Scientist: The target is enoyl-CoA hydratase from Bacillota: MIKQISYDDIRVGDSAIMNKRISVKDVESFAEILNDKDSFHVDEEVARKSIFGKRVCHGMHIASYISEVTGKELPGFGTIYLNQTLNFKTPVYLNSNITIEVKVLEKLPRRKLRMLTVIKDEDENLVLDGEAIVKVSK

The starting binder is a nanobody: QVQLQESGGGLVQAGGSLRLSCAASGTDLRSYPTGWYRQAPGKEREFVATIFPNGGTNYADSVKGRFTISRDNAKNTVYLQMNSLKPEDTAVYYCAVSENDLYYPAYWGQGTQVTVSS

In silico complex, binder last:
């Protein structure tokens, strides 16, 4: 079922949550798009020498799931992404679960929303936070 | 200048415990990841544990469940509590902070010897 919530039906405080498991294949697919062959995201020896100690997901890959929540859940289909701030706090290791939450903070003119965007890991550590501005399709 | 000073090493019997300390000056350990590493004779230096600014932690598989990294913000000091020690844990232990290199250790302490007898 495709969600598409109209601007007039959205209220400040509305939120949506999505859970994701980040597989090795997901990270390797994202790395392939970037032509990333030798970093601590893909190379175990490089990762072992890093402060992370193990391979970690690309921060921007993890952040990209915010767009999935806004595009599938709130506001849903046809949402146009205009702005995003990101503060990265904790890395996500491969084969981890994350929870993505978006929350409407403010309704803006011309069908725009300011949204709080937060990702946490399975231990409730804050992975990243920030705010988005999106335009609702209808 | 960033300076890191490890302490708390020593000789301990297998099954015992030690607590290592890493006191920092010239940097704020709340701002950057801090890690513990170790180097056994004839081996490469290996990762042990990291603590991140937000308090998140990560451990090498060989020490997970036995070692705990923590930070005292007031003392600008990071600790490694080592329990259930094994002879394989014998090594020089170093603390390191990533500061300007963000993802790799940039500054290292001089190390503290841990020896676990069987």
């Amino acid at each position: 079922m495709i969600k598409q919530i109209s601007y007039d039906d959205i209220r400040v405080g509305d939120s949506a949550i999505m859970n994701k498991r980040i597989s090795v294949k997901d990270v390797e697919s994202f790395a392939e798009i970037l032509n990333d062959k030798d970093s601590f995201h893909v190379d175990e020896e490089v990762a072992r020498k890093s402060i992370f100690g193990k391979r970690v997901c690309h921060g921007m890959h993890i952040a990209s799931y915010i767009s999935e929540v806004t595009g599938k859940e709130l506001p849903g289909f046809g949402t146009i992404y205009l702005n995003q701030t990101l503060n990265f706090k904790t890395p996500v290791y491969l084969n981890s679960n994350i929870t993505i939450e978006v929350k409407v903070l403010e309704k803006l003119p011309r069908r725009k929303l300011r949204m709080l965007t937060v990702i946490k890991d399975e231990d409730e550590n804050l992975v990243l936070d920030g705010e988005a501005i999106v335009k609702v399709s209808k | 200048q960033v300076q890191l000073q490890e302490s708390g090493g020593g000789l301990v019997q297998a099954g015992g415990s030690l607590r290592l300390s890493c006191a920092a000056s010239g940097t704020d350990l709340r701002s950057y990841p801090t890690g513990w590493y170790r180097q056994a004779p004839g081996k490469e230096r290996e990762f042990v544990a990291t603590i991140f600014p937000n308090g998140g932690t990560n451990y090498a598989d060989s020490v997970k469940g036995r070692f705990t990294i923590s930070r005292d913000n007031a003392k600008n000091t990071v600790y490694l509590q080592m329990n259930s020690l094994k002879p394989e844990d014998t090594a020089v232990y170093y603390c390191a902070v990533s500061e300007n290199d963000l993802y790799y250790p940039a500054y290292w302490g001089q190390g503290t010897q841990v020896t676990v007898s069987s």

Where do they meet?

Colleague: Around the target's Ser50 to Lys54 loop, the preceding helix, Phe40, and the Lys89 to Tyr93 loop. All structures and binding effects here are computed, not measured. Numbering is sequential along each chain, not by an antibody scheme.

Scientist: The first round mutates binder asparagine 54 to glutamate, tyrosine 103 to aspartate and tyrosine 104 to phenylalanine. The asparagine hydrogen-bonds to target Thr90, and both CDR3 tyrosines touch target Phe40. How does the variant bind compared with the reference, our best design so far?

Colleague: About as tightly, by prediction, so the start stays. Its placement is too uncertain for contacts to explain why.

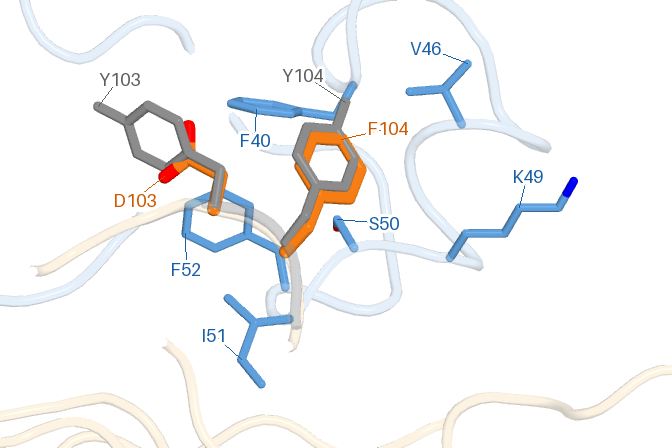
Tyrosine 103 to aspartate and tyrosine 104 to phenylalanine (old side chains gray, new orange), near target Phe40 and Phe52 (blue). Dashes in these pictures mark polar contacts in a single prediction; only those that persist from model to model count as bonds in the text.

Scientist: Take phenylalanine 52 to arginine, tyrosine 104 to histidine and proline 105 to arginine. The phenylalanine rests on target Phe52 and Pro91, the others by target Lys49 and Ser50. True or false: this favors binding.

Colleague: False; it is predicted to disfavor binding. No reliable pose emerges, so the cause stays open.

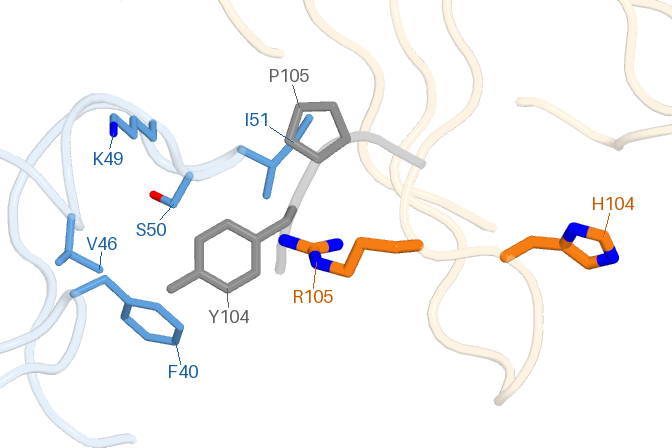
Tyrosine 104 to histidine and proline 105 to arginine, overlaid on the earlier pose near target Lys49 and Ser50.

Scientist: How does proline 33 to alanine rank? That CDR1 proline touches target Ile51.

Colleague: Level with the reference in the predictions, and it is not kept. Alanine still reaches Ile51, so the ring seems dispensable.

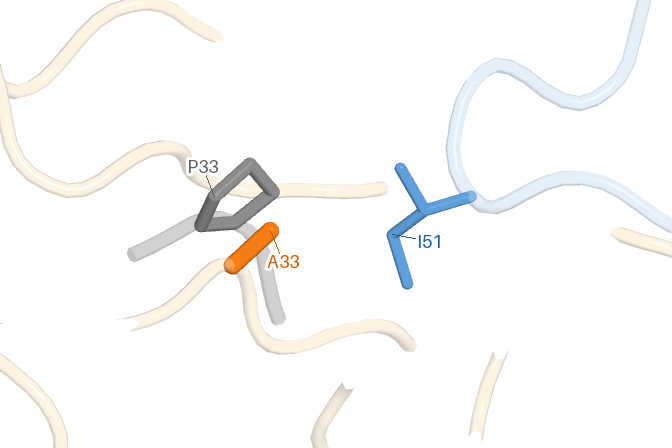
Proline 33 to alanine beside target Ile51.

Scientist: Does binding rise after threonine 50 to isoleucine? This CDR2 threonine lies against target Ile51 and hydrogen-bonds to its backbone.

Colleague: Yes, predicted binding rises sharply, making this the reference. Isoleucine keeps the packing and gives up the hydrogen bond, while binder Tyr37 now bonds to that backbone. A nonpolar neighbor probably suits target Ile51 better, with Tyr37 meeting the polar need.

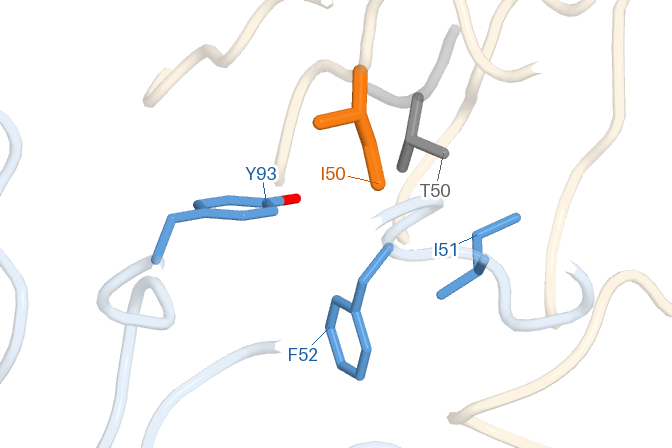
Threonine 50 to isoleucine near target Ile51, Phe52 and Tyr93.

Scientist: Is asparagine 58 to alanine harmful or helpful? The asparagine now hydrogen-bonds to target Lys54 and touches target Tyr93.

Colleague: Helpful, as modelled, and carried forward. Alanine still touches Tyr93, binder Asn54 reaches target Lys89, and binder Asp61 pairs with target Lys54. A smaller residue may let the surfaces settle together.

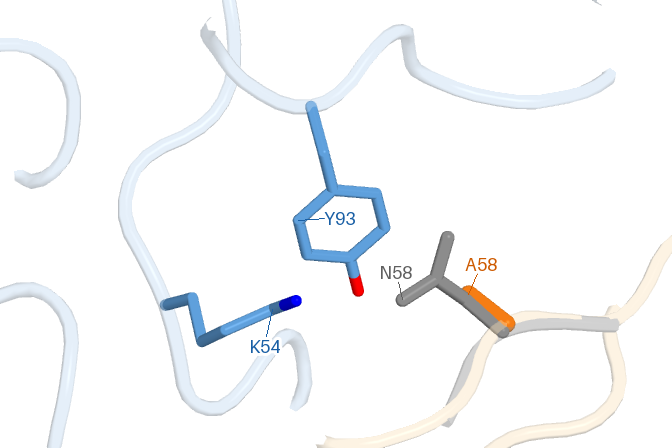
Asparagine 58 to alanine near target Lys54 and Tyr93.

Scientist: Does tyrosine 103 to tryptophan bind more tightly? The tyrosine lies on target Phe40 and Phe52, and its backbone bonds to that of target Ile51.

Colleague: No, about as tightly in the model, so tyrosine stays. Tryptophan makes the same contacts, and its extra bulk apparently adds little.

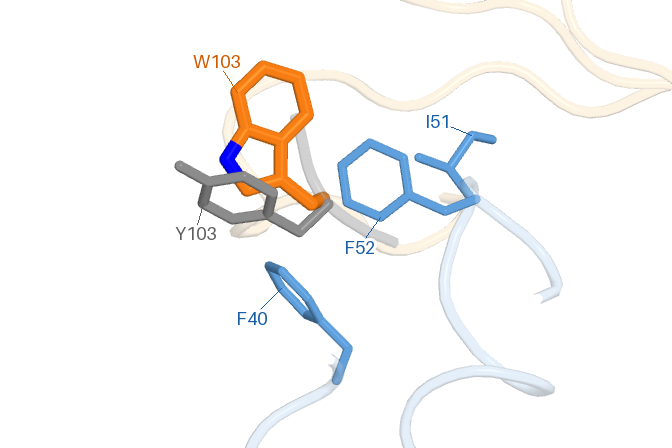
Tyrosine 103 to tryptophan near target Phe40, Ile51 and Phe52.

Scientist: How does the binder fare with tyrosine 103 to serine, tyrosine 104 to phenylalanine and proline 105 to glycine? Together the originals cover target Phe40 and Lys49 through Phe52.

Colleague: It is predicted to bind far more weakly. Serine and glycine make no lasting contact, and phenylalanine only grazes target Val46. Binder Leu102 now meets target Phe40 and Phe52, but seemingly cannot replace the lost packing.

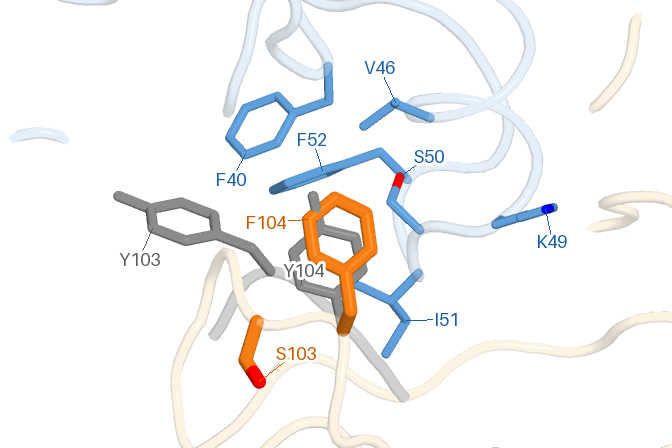
Tyrosine 103 to serine and tyrosine 104 to phenylalanine near target Phe40, Val46 and Phe52.

Scientist: True or false: glycine 56 to valine favors binding. The glycine just brushes target Thr90 and Asn125.

Colleague: False; computed binding is much worse. Valine packs against both, but binder Asn54 loses target Lys89 and Leu126, and binder Thr57 loses its backbone hydrogen bond to target Asn125. The added bulk probably displaces CDR2.

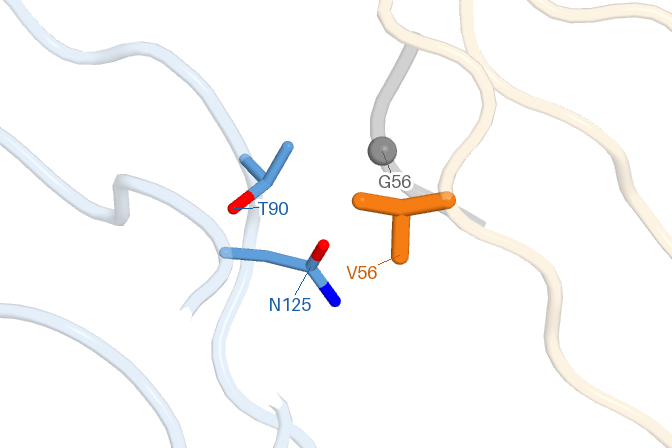
Glycine 56 to valine near target Thr90 and Asn125.

Scientist: Where does serine 98 to leucine rank? The serine sits against target Ile51.

Colleague: Far below the reference, by prediction. Leucine also touches Ile51, while binder Glu44 stops packing against target Arg48. Crowding is plausible, though the contacts hardly explain so large a drop.

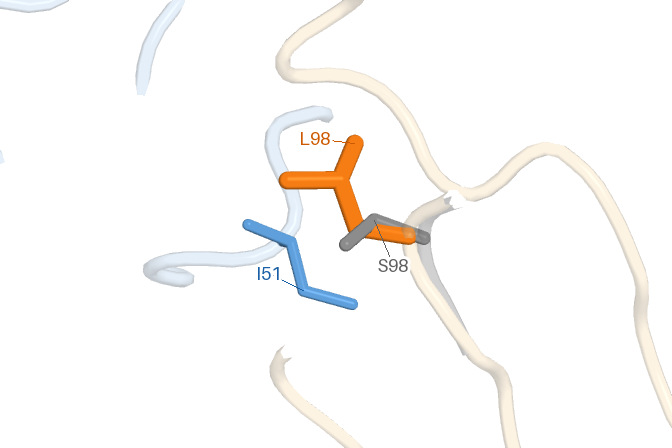
Serine 98 to leucine beside target Ile51.

Scientist: Does binding rise with tyrosine 32 to serine, isoleucine 50 to threonine and alanine 58 to asparagine? The tyrosine has no stable target partner; the others touch target Ile51 and Tyr93, respectively.

Colleague: No, predicted binding falls steeply. Threonine and asparagine recover their starting hydrogen bonds, and binder Tyr37 returns to the backbone of target Ser50. Undoing both earlier gains is the likely cause, although the mutation at 32 is not tested alone.

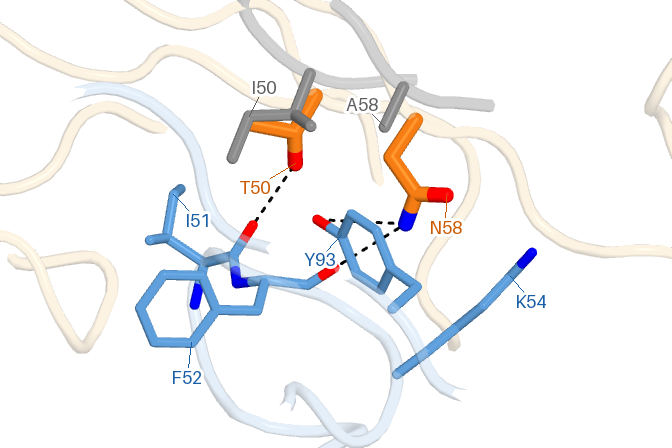
Isoleucine 50 to threonine and alanine 58 to asparagine near target Ile51 and Tyr93.

Scientist: Consider proline 33 to glutamate, phenylalanine 52 to tryptophan and tyrosine 59 to glutamine. The proline skims target Ile51, the phenylalanine covers target Phe52, Thr90 and Pro91, and the tyrosine's backbone bonds to target Lys54. Harmful or helpful?

Colleague: Very harmful, in the model. Glutamate presses on nonpolar Ile51, tryptophan trades target Phe52 for Tyr93, and target Lys54 loses both that bond and its salt bridge with binder Asp61. Any of these could contribute.

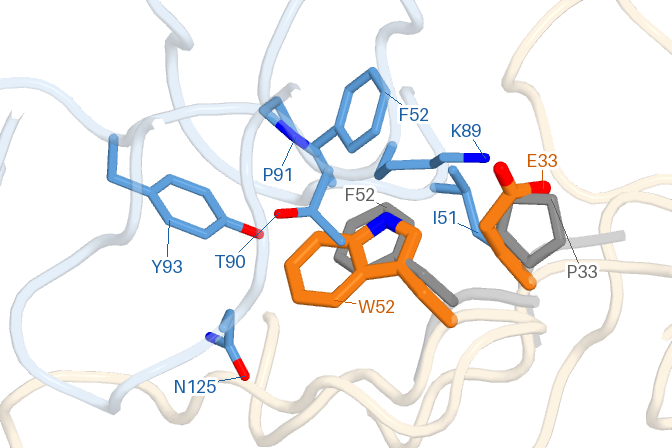
Proline 33 to glutamate and phenylalanine 52 to tryptophan near target Ile51, Pro91 and Tyr93.

Scientist: This round combines isoleucine 50 to threonine, serine 98 to valine and tyrosine 104 to isoleucine. The first two touch target Ile51, the tyrosine target Lys49 and Ser50. Does it bind more tightly?

Colleague: No, far less tightly, as computed. Threonine and valine still meet Ile51, but binder Ile104 scarcely reaches Lys49, and framework contacts with target Arg48 thin out. Losing binder Ile50 probably accounts for part of it.

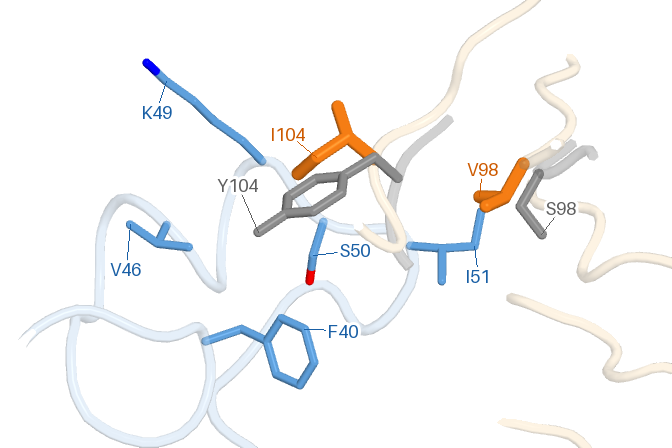
Serine 98 to valine and tyrosine 104 to isoleucine near target Lys49 and Ile51.

Scientist: How does leucine 102 to glutamine compare? The leucine only grazes target Ile51.

Colleague: It is expected to bind much as the reference does, and is not kept. Glutamine finds no steady partner, suggesting a peripheral position.

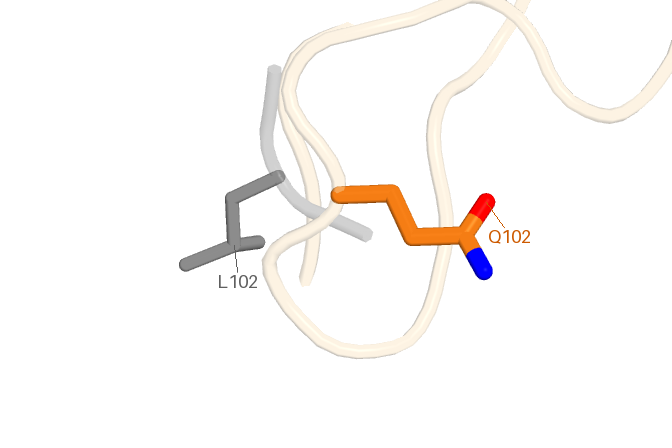
Leucine 102 to glutamine, with no target residue close enough to draw.

Scientist: Now leucine 102 to valine, tyrosine 104 to leucine and proline 105 to leucine. Beyond that same grazing contact, the originals cover target Lys49 through Ile51. True or false: this favors binding.

Colleague: False; predicted binding suffers greatly. Of the three, only Leu104 holds a contact, with target Ser50. Nonpolar character alone seems insufficient here without the right shape.

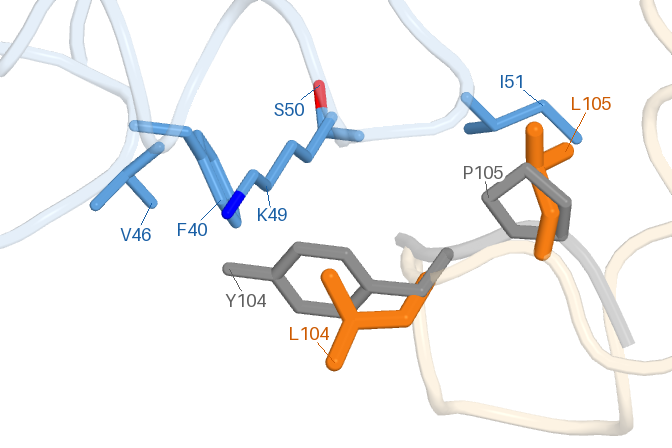
Tyrosine 104 to leucine and proline 105 to leucine near target Lys49, Ser50 and Ile51.

Scientist: How would you rank asparagine 54 to serine, alanine 58 to glycine and serine 98 to proline together? The asparagine touches target Lys89 and bonds to target Thr90 and Leu126; the others touch target Tyr93 and Ile51, respectively.

Colleague: Above the reference in predicted binding, so all three carry forward. Serine keeps the Thr90 bond and swaps the backbone of target Leu126 for that of Lys89. Glycine only skims Tyr93, and proline rests against Ile51. Compact residues may fit better, but no single mutation can take the credit.

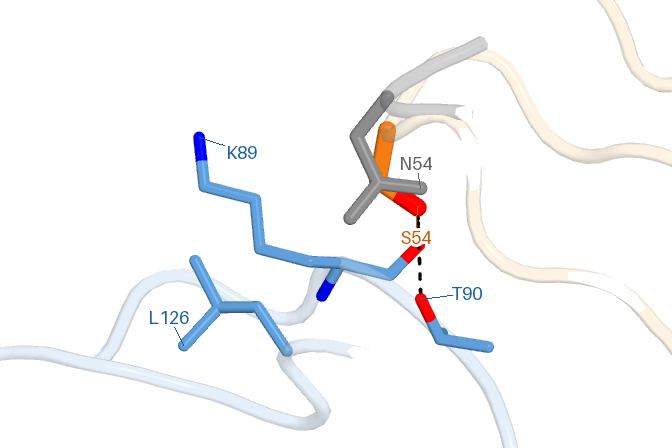
Asparagine 54 to serine near target Lys89, Thr90 and Leu126.

Scientist: Does binding rise after phenylalanine 52 to glycine? That binder ring spans target Phe52, Thr90 and Pro91.

Colleague: No, modelled binding falls a long way. Glycine holds none of those contacts. Binder Ile50 now touches target Phe52, but apparently cannot fill the gap left by the ring.

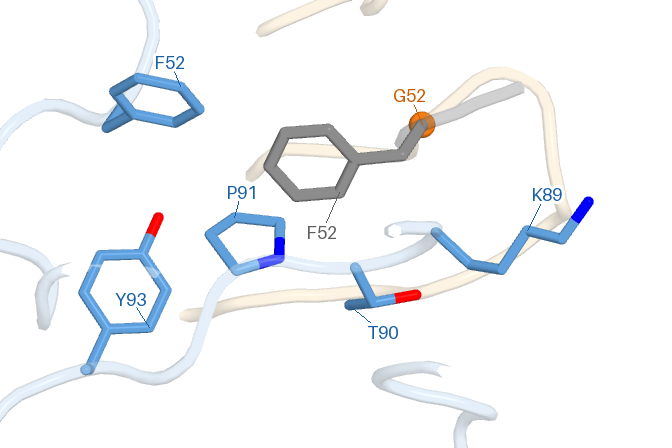
Binder phenylalanine 52 to glycine near target Phe52, Thr90 and Pro91.

Scientist: Are proline 33 to isoleucine, tyrosine 59 to asparagine and tyrosine 103 to glutamine harmful or helpful? On the target, the proline touches Ile51, the first tyrosine bonds to Lys54, and the second engages Phe40, Ile51 and Phe52.

Colleague: Harmful, by prediction. Those contacts persist, though binder Lys64 loses a salt bridge with target Asp123. Glutamine may also suit the two target rings less than an aromatic residue does, but the causes cannot be separated.

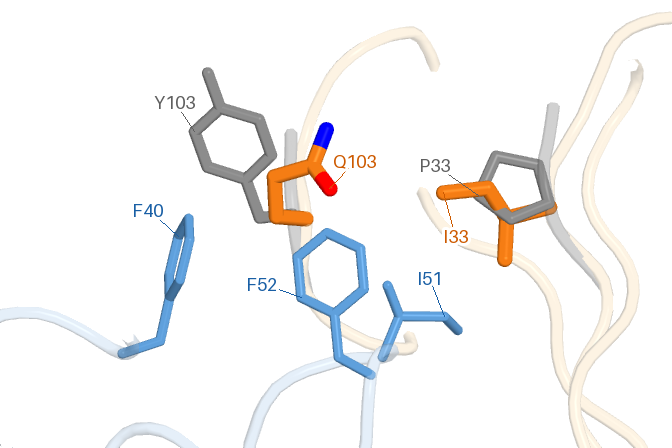
Proline 33 to isoleucine and tyrosine 103 to glutamine near target Phe40, Ile51 and Phe52.

Scientist: Which design is best overall?

Colleague: The one carrying Ile50, Ser54, Gly58 and Pro98, with a confidently modelled interface and far better predicted binding than the start: QVQLQESGGGLVQAGGSLRLSCAASGTDLRSYPTGWYRQAPGKEREFVAIIFPSGGTGYADSVKGRFTISRDNAKNTVYLQMNSLKPEDTAVYYCAVPENDLYYPAYWGQGTQVTVSS

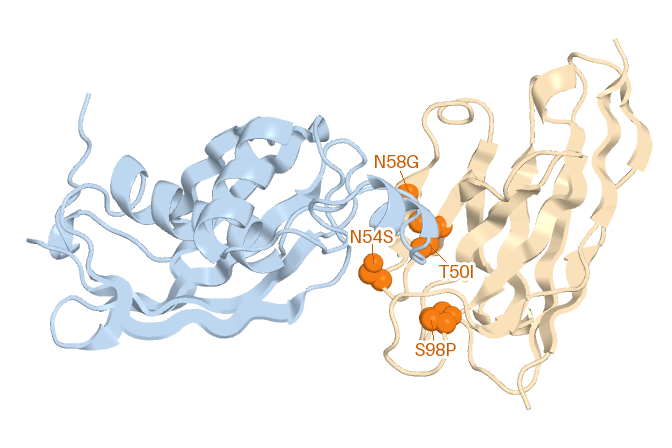
The final complex, target pale blue and binder pale orange, with side chains that differ from the start as orange spheres.

Scientist: So what does this target want from a binder?

Colleague: The predictions favor close nonpolar packing around target Ile51, most clearly from binder Ile50, with binder Tyr37 hydrogen-bonding to the target backbone. They favor keeping binder Phe52, an aromatic residue at 103, and Tyr104 with Pro105, though that pair changes only alongside other mutations. Small residues suit binder positions 56 and 58, while Ser54, Gly58 and Pro98 are supported as a set. In the framework, binder Phe47 covers the central loop, and binder Glu44, Asp61 and Lys64 pair with target Arg48, Lys54 and Asp123, respectively.

The predictions disfavor bulk at binder positions 56 and 98, removing the ring at 52, stripping the CDR3 contacts, and restoring the polar residues at 50 and 58 just for their hydrogen bonds.